Our target is crystal protein ET79, from Fusarium: MPARSTQITIENHTSQDFHGGHGGLDHGIWSENIPDTIPKGQSGTMRAESDGIMSGDQGYVIYTSAAGNLQFDFDNPYVGDNSYHPSVPNQFNVSSSGGDGNNCIITYTITEKLGHGHK

Our starting binder is an antibody Fv: VH: QVQLVQSGAEVKKPGASVKVSCKASGYTSRHDLDHWVRQAPGQGLEWMGRIKPYYGDTKYAPRLQDRVTMTRDTSTSTVYMELSSLRSEDTAVYYCARSNNETESNLKYWGQGTTVTVSS VL: DVVMTQSPLSLPVTLGQPASISCKSSQSLLPDEGNNVLNWFQQRPGQSPRRLIYEASKRDSGVPDRFSGSGSGTDFTLKISRVEAEDVGVYYCMQALQEPVTFGQGTRLEIK

Predicted structure:
């Protein structure tokens, strides 16, 4: 096992495809590449891991949808707690689970907002 | 290269709150940490917590977590530490300090300190 | 929490003589890979702390080479080979491997 690894799972529970998947790493390498597309109703998985002494994995993943861009920033540092900062279009909700520990899985669940139409 | 400049000295009564600012000059990256450390007169250093100035997420020392709040204003490159329900034992110099890299992040840059005096 | 214990807490030293300060941590500061996450700070009277040593043994830029750090795991030492008048102040060890970040109690160095 690498000293640090972060598996990212993005669950697309929206009516829109997520496409143009790409990202960057401030530290680490991709051990599972970012899928180009996460179709509506499906999930995508990618994995970053540390690639050096006293180095964690940190970076970001970006997708485009008809509603706008989704961005998932992550940091699994060599010292200190993991942190995660998702940004999604206003039409969507995002929640997360997991993401703790040196070799972890963070799962993002993306849903469409309900209810603004009842008013 | 980063310079941290803190707000001026404060005198407070017990039960009040104090809010100290720390303005950074220079570049702030997404993973920088701004720590707050205090020092009572003639005493050692006590870590209070830290904030990521870019994102705003925080971690507080367990002894203080019920009374401390850290915030930031990205438009002014300023972080704030607020301590509520002040007691005389909170009389101290309050420092901000920055760690620019988690793998070397070890409080490399320090503000000048802000004296907070709590007296009846 | 990682408890950091310094000794001595008071260190009177004759000018030109060596000084040695011990720091012990309640847990190892040596990660699975890399160097110990142990720092030494100097605080001169009326000033903010200044980092002297990081990764147990590496001097910061501008720190005189009479300062040296050594040790690994739980036992660390800061040495000053020839104490000068400007070295008066309080010295702290600090671990940053885990949050909360914790400091030793401080060692007050004075010229006797």
């Amino acid at each position: 096992m690498p000293a640090r690894s972060t598996q990212i799972t993005i669950e697309n529970h929206t009516s829109q495809d997520f496409h143009g998947g790409h990202g960057g790493l401030d530290h680490g390498i991709w051990s599972e590449n970012i899928p180009d597309t996460i179709p509506k109703g499906q999930s995508g998985t990618m994995r970053a891991e540390s690639d050096g002494i006293m180095s964690g994995d940190q970076g970001y993943v970006i997708y485009t949808s008809a509603a706008g861009n989704l961005q998932f920033d992550f940091d699994n540092p060599y010292v200190g707690d993991n942190s995660y900062h998702p940004s999604v279009p206003n039409q969507f909700n995002v929640s997360s689970s997991g993401g703790d520990g040196n070799n972890c899985i963070i799962t993002y669940t993306i849903t469409e907002k309900l209810g603004h139409g009842h008013k | 290269q980063v310079q941290l400049v803190q707000s001026g000295a404060e005198v407070k009564k017990p039960g009040a709150s104090v809010k100290v600012s720390c303005k950074a000059s220079g570049y702030t990256s997404r993973h920088d940490l701004d720590h707050w450390v205090r020092q009572a007169p003639g005493q050692g250093l006590e870590w209070m917590g830290r904030i990521k100035p870019y994102y705003g997420d925080t971690k507080y020392a367990p002894r203080l977590q019920d009374r401390v709040t850290m915030t930031r204003d990205t438009s002014t490159s300023t972080v704030y530490m607020e301590l509520s329900s002040l007691r005389s034992e909170d009389t101290a110099v309050y420092y901000c300090a920055r760690s620019n890299n988690e793998t070397e992040s070890n409080l490399k840059y320090w503000g000048q300190g802000t004296t907070v005096t709590v007296s009846s | 929490d990682v408890v950091m214990t310094q000794s001595p807490l008071s260190l009177p030293v004759t000018l030109g003589q060596p000084a040695s300060i011990s720091c012990k941590s309640s847990q190892s500061l040596l990660p699975d890979e890399g160097n110990n996450v142990l720092n030494w700070f100097q605080q001169r009277p009326g000033q903010s702390p200044r980092r002297l040593i990081y990764e147990a043994s590496k001097r910061d830029s501008g720190v005189p080479d009479r300062f040296s750090g050594s040790g690994s795991g739980t036992d660390f030492t800061l040495k000053i080979s020839r104490v000068e008048a400007e070295d008066v102040g309080v010295y702290y060890c600090m671990q940053a491997l885990q949050e909360p970040v914790t400091f030793g109690q401080g060692t007050r160095l004075e010229i006797k």

Let's look at the site. The target's strands offer acidic D26, D73 and D75, polar H27, Q58, Q71, S83 and H85, and aromatic F74. Its loops add hydrophobic I53, M54, Y78 and V79, along with S55, G80 and D81.

Every structure and every change in binding here is computed, not measured. Numbering is sequential along each chain, and VH and VL mark the binder's residues. Each candidate is built on, and compared with, the best design so far, which we call the parent.

## VH D57A

We begin in CDR-H2, trimming an aspartate to alanine. The starting design cannot be placed reliably on the target, so we don't know what VH D57 touches. The candidate's predicted grip loosens. Its placement is uncertain too, so contacts offer no explanation, and we keep the aspartate.

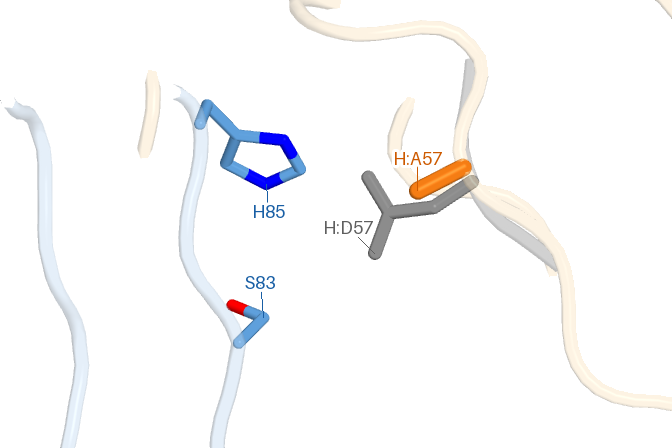
VH D57A is shown with target S83 and H85, the old side chain in gray, the new in orange and the target's residues in blue. Throughout, dashed lines are the polar contacts of just the one model drawn; a bond that most other predictions lack is treated as absent in the text.

## VL D32G

Next, an aspartate in CDR-L1, its contacts unknown, becomes glycine. If this replacement goes ahead, we expect the parent to be roughly matched as a binder. The complex remains unsettled, and nothing suggests this side chain contributes much. The parent stays.

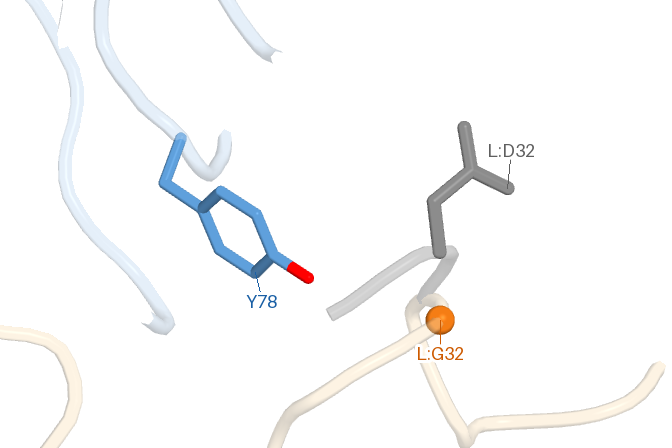
VL D32G is shown with target Y78.

## VH R30T

In CDR-H1, a long, positive arginine with no assignable partner becomes a short, neutral threonine. VH R30T weakens predicted binding. We have no trustworthy contacts, though losing a positive charge could plausibly hurt at an acidic site. We keep arginine.

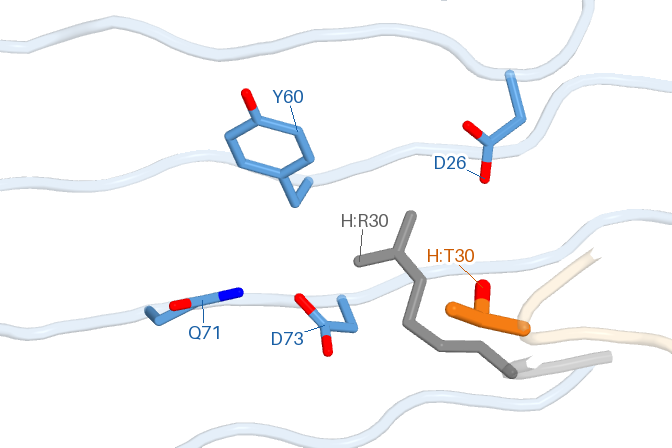
VH R30T appears with target D26, Y60, Q71 and D73.

## VH Y55N

Back in CDR-H2, a tyrosine whose contacts are unknown becomes a small, polar asparagine. The modelled grip loosens. The candidate has no dependable position on the target, so we can only guess that the ring matters. Tyrosine stays.

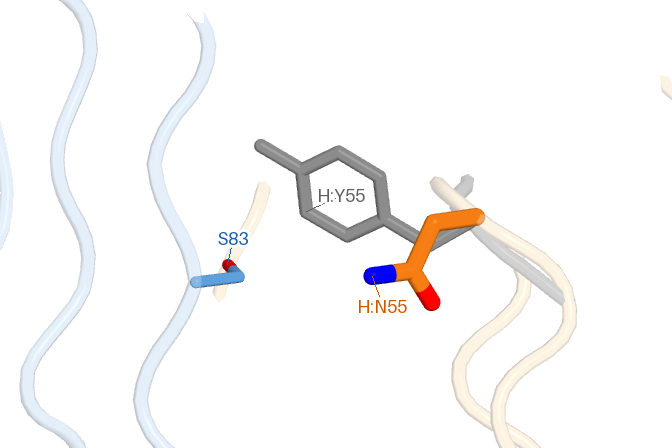
VH Y55N is shown with target S83, the old binder laid onto the new pose.

## VL E33W

Now a CDR-L1 glutamate, again without known partners, gives way to bulky tryptophan. If we make this replacement, the parent is predicted to be the better binder. With the complex still uncertain, we cannot separate lost charge from added bulk. We keep glutamate.

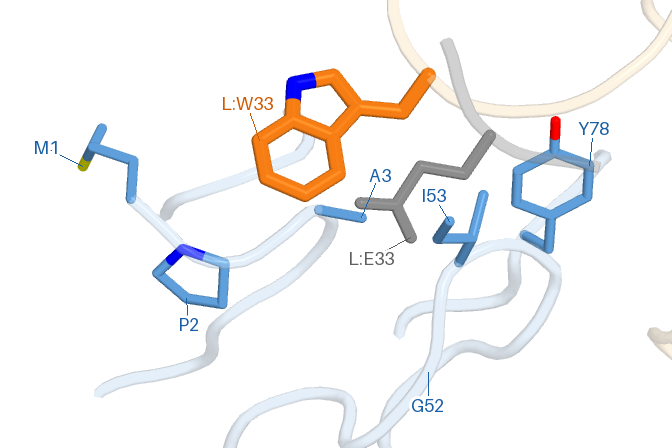
VL E33W appears with target M1, P2, A3, G52, I53 and Y78.

## VH Y55L

We return to the CDR-H2 tyrosine, still unplaced, and try leucine. VH Y55L weakens computed binding. There are no reliable contacts to read, but leucine is hydrophobic and has no ring, which hints that greasiness alone is not enough. The parent stands.

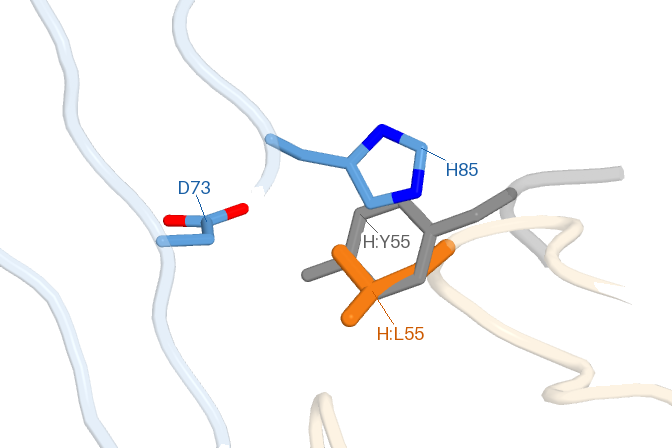
VH Y55L is shown with target D73 and H85.

## VH S105Y

In CDR-H3, a small serine with unknown contacts becomes tyrosine. The candidate's predicted grip tightens. We now have a credible model of the complex, with VH Y105 lying against target V79 and G80. A broad ring can cover both a valine and the exposed backbone of a glycine, which may help seat the antibody. This candidate becomes the parent.

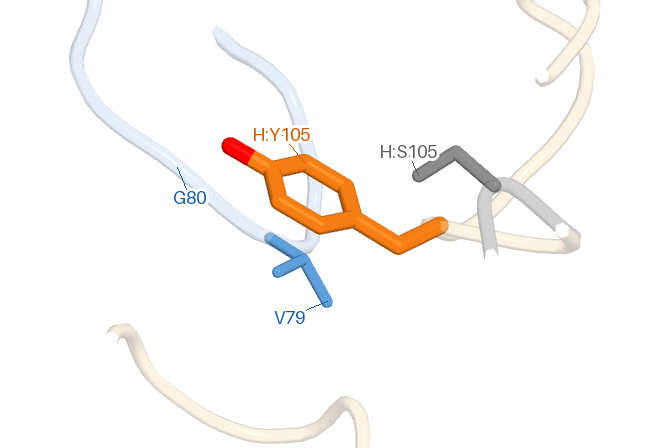
VH S105Y is shown with target V79 and G80.

## VH H31Y with VH Y105A

Here two replacements come together. In CDR-H1, VH H31, which rests against target Q58 and D75, becomes tyrosine. VH Y105, over target V79 and G80, becomes alanine. If both go ahead, the parent is about equalled in predicted binding.

VH Y31 keeps the histidine's partners and also meets target D26, forming a hydrogen bond, while VH A105 holds no lasting contact. Elsewhere, VH D57 settles against target H85. VH N101 trades its backbone hydrogen bond to target H27 for a hydrogen bond to D75 and contact with P77. A gain at one position may offset a loss at the other, but neither replacement is tested alone. Neither is carried forward.

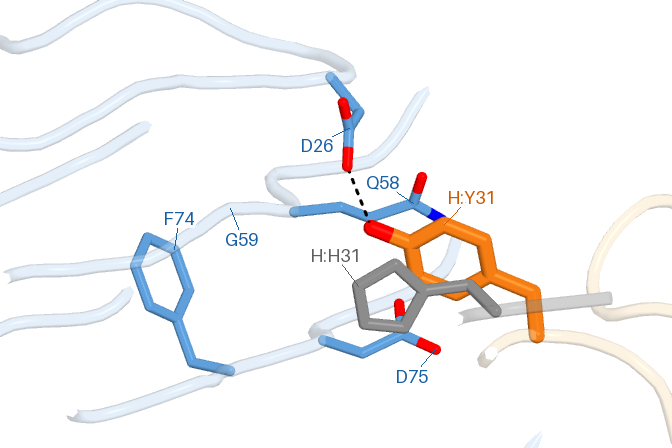
VH H31Y appears with target D26, Q58, G59, F74 and D75.

## VH R30Y

In this parent, VH R30 forms a salt bridge with target D73, and we swap it for tyrosine. VH R30Y greatly weakens predicted binding. The antibody can no longer be placed with confidence. A neutral ring cannot supply that charge pair and may also fit poorly, so arginine stays.

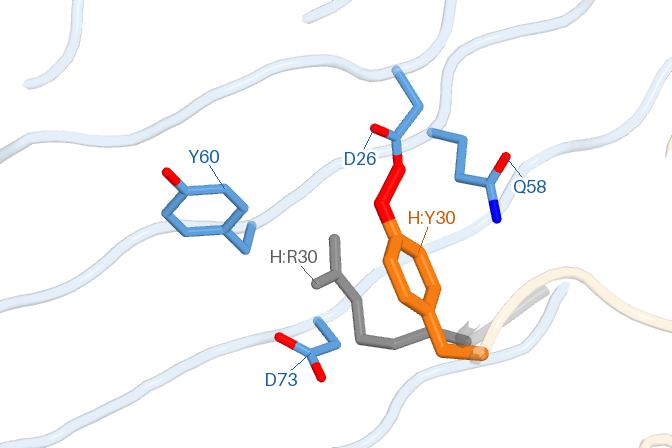
VH R30Y is shown with target D26, Q58, Y60 and D73.

## VH D57Y

Now tyrosine replaces VH D57, which hydrogen-bonds to target H85. The computed grip loosens, and again the arrangement of the complex becomes doubtful. Since alanine also fares worse, this position probably needs a compact hydrogen-bond acceptor. We keep aspartate.

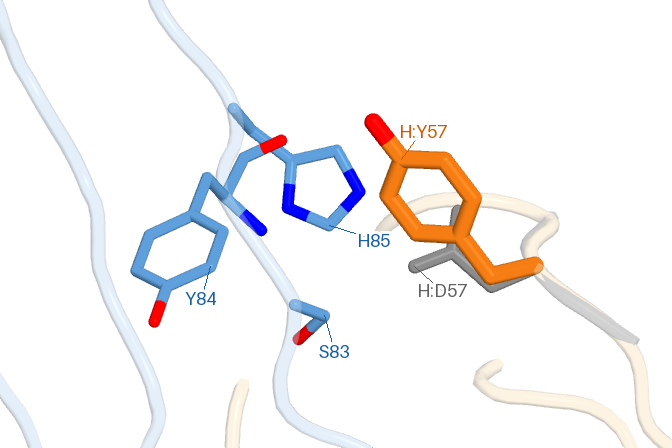
VH D57Y appears with target S83, Y84 and H85, the candidate laid onto the parent's pose.

## VH Y55F

VH Y55 lies against target D73 and H85 and hydrogen-bonds to D73. Phenylalanine removes just its hydroxyl. If this replacement goes ahead, we expect the parent to be outperformed by a wide margin.

The ring still touches both residues, but its hydrogen bond is gone, as is the backbone hydrogen bond between VH N101 and target H27. So the contacts alone don't explain the gain. Perhaps taking the hydroxyl out of water costs more than its bond repays. We carry VH F55 forward.

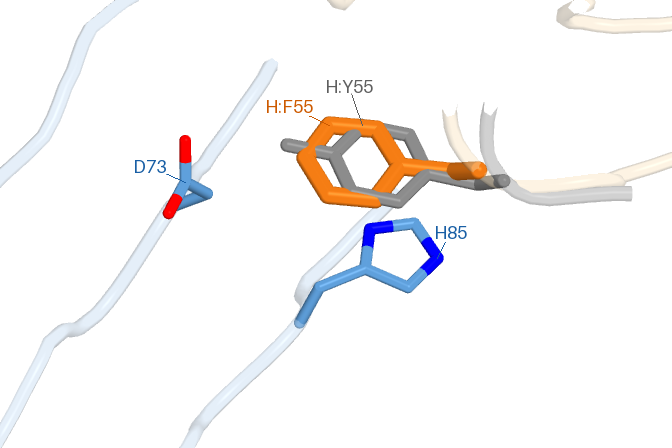
VH Y55F is shown with target D73 and H85.

## VH R30T alongside F55

On this new parent, threonine replaces VH R30, which still pairs with target D73. The replacement weakens modelled binding. Threonine makes no persistent contact, and over in CDR-H3, VH T103 loses touch with target S55. The missing salt bridge is the likely cause, and we retain arginine.

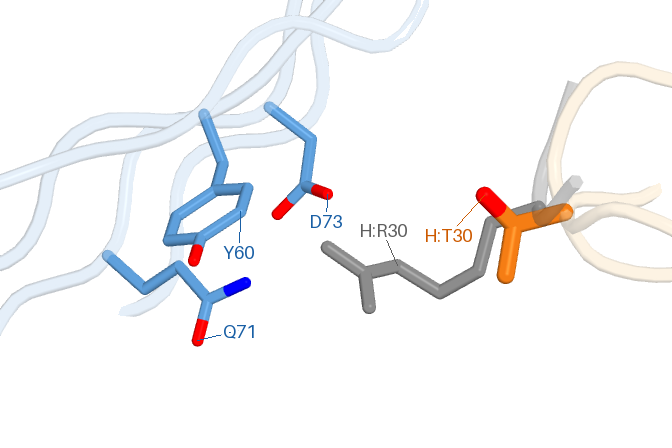
VH R30T appears with target Y60, Q71 and D73.

## VH F55W

Next we enlarge the ring resting on target D73 and H85, from phenylalanine to tryptophan. The predicted grip loosens. Tryptophan keeps both partners, and target D26 even gains a salt bridge with VH R30 and a hydrogen bond with VH H31. However, VH T103 loses its packing against target M54. The larger ring may shift the antibody at the expense of that loop. Phenylalanine stays.

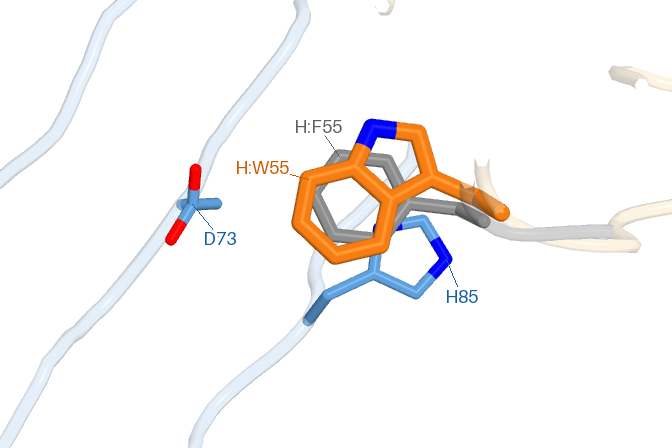
VH F55W is shown with target D73 and H85.

## VH R30K with VH E104V

Lysine now replaces VH R30, the partner of target D73. In CDR-H3, valine replaces VH E104, which has no consistent target contact. If both go ahead, the parent is predicted to be far outperformed.

VH K30 preserves the salt bridge, and VH V104 meets target V79. VH D57 gains a hydrogen bond to target S83 and packs against H85. VH N101 regains its backbone hydrogen bond to target H27, while VH E102 loses contact with that histidine. Valine plausibly adds hydrophobic contact while removing a negative charge near an acidic surface, but we cannot divide the credit. Both replacements enter the parent.

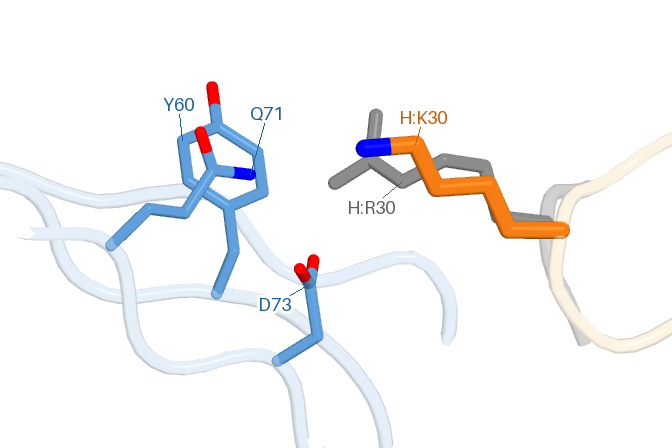
VH R30K appears with target Y60, Q71 and D73.

## VH K30T

Now it is the lysine, paired with target D73, that becomes threonine. VH K30T weakens predicted binding. Threonine again finds no steady partner, which suggests this position needs reach and positive charge, whether from arginine or lysine. We keep lysine.

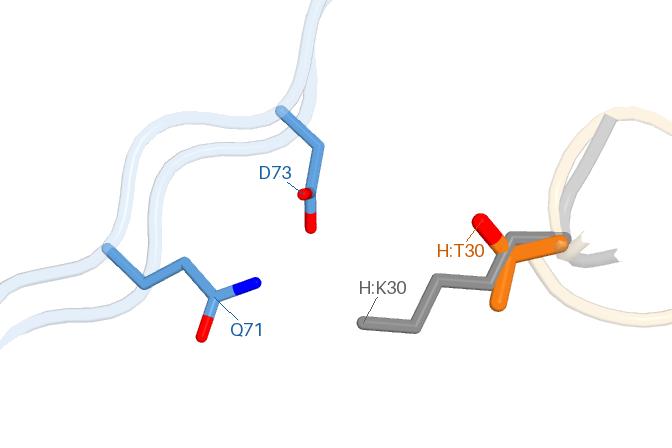
VH K30T is shown with target Q71 and D73.

## VL N35Y

In CDR-L1, VL N35 only grazes target M54, and we replace it with tyrosine. The modelled grip neither tightens nor loosens appreciably. The ring does settle against M54, but VH D57 loses its packing with target H85, so the changes may cancel. The parent stays.

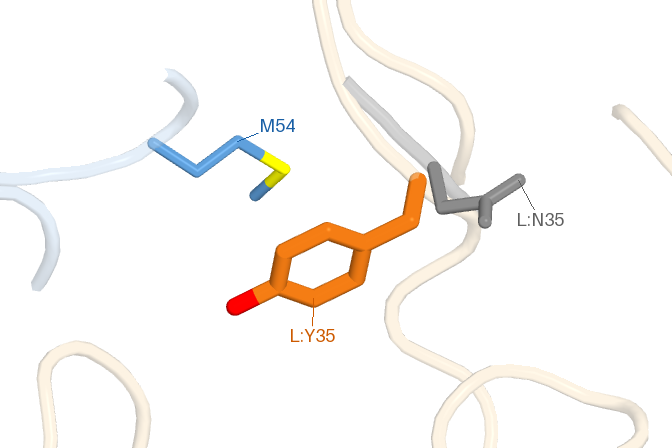
VL N35Y is shown with target M54.

## What the predictions favor

Our best design carries VH R30K, Y55F, E104V and S105Y. It is predicted to bind far better than the start, and its interface is modelled with confidence.

Here is its sequence: VH: QVQLVQSGAEVKKPGASVKVSCKASGYTSKHDLDHWVRQAPGQGLEWMGRIKPYFGDTKYAPRLQDRVTMTRDTSTSTVYMELSSLRSEDTAVYYCARSNNETVYNLKYWGQGTTVTVSS VL: DVVMTQSPLSLPVTLGQPASISCKSSQSLLPDEGNNVLNWFQQRPGQSPRRLIYEASKRDSGVPDRFSGSGSGTDFTLKISRVEAEDVGVYYCMQALQEPVTFGQGTRLEIK

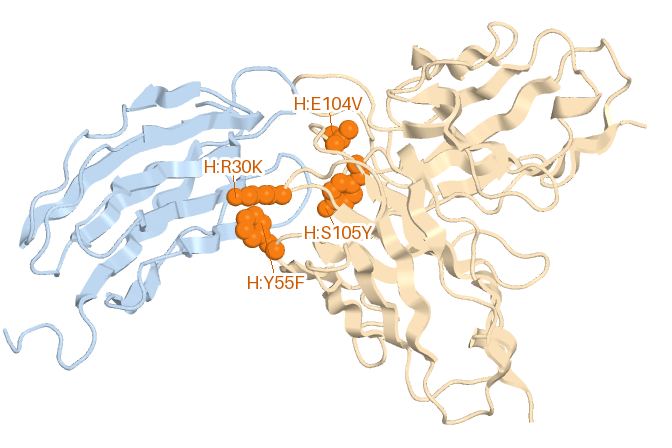
The whole complex shows the target in pale blue and the binder in pale orange, with side chains that differ from the start as orange spheres.

So what does this target want? First, the predictions favor positive side chains facing its aspartates. VH K30 pairs with target D73, VH K52 with D75, and VH R50 and K59 with D81, though of these only VH position 30 is tested. VL E99 sits near target D81, a possible repulsion that is also untested.

Second, they favor a plain phenyl ring at VH 55, against target D73 and H85, and a compact aspartate at VH 57, hydrogen-bonding to target S83 and H85. Along the strands, VH H31 also rests on target Q58 and D75, and VH N101 bonds to target H27 and Q58.

Third, they favor hydrophobic cover for the loops, with VH V104 and Y105 on target V79, and VH T103 and VL P31 on target M54.

They argue against threonine or tyrosine at VH 30, alanine or tyrosine at VH 57, and tryptophan at VL 33. And at VH 55, they favor keeping the ring without enlarging it or giving it a hydroxyl, even when that hydroxyl offers a hydrogen bond.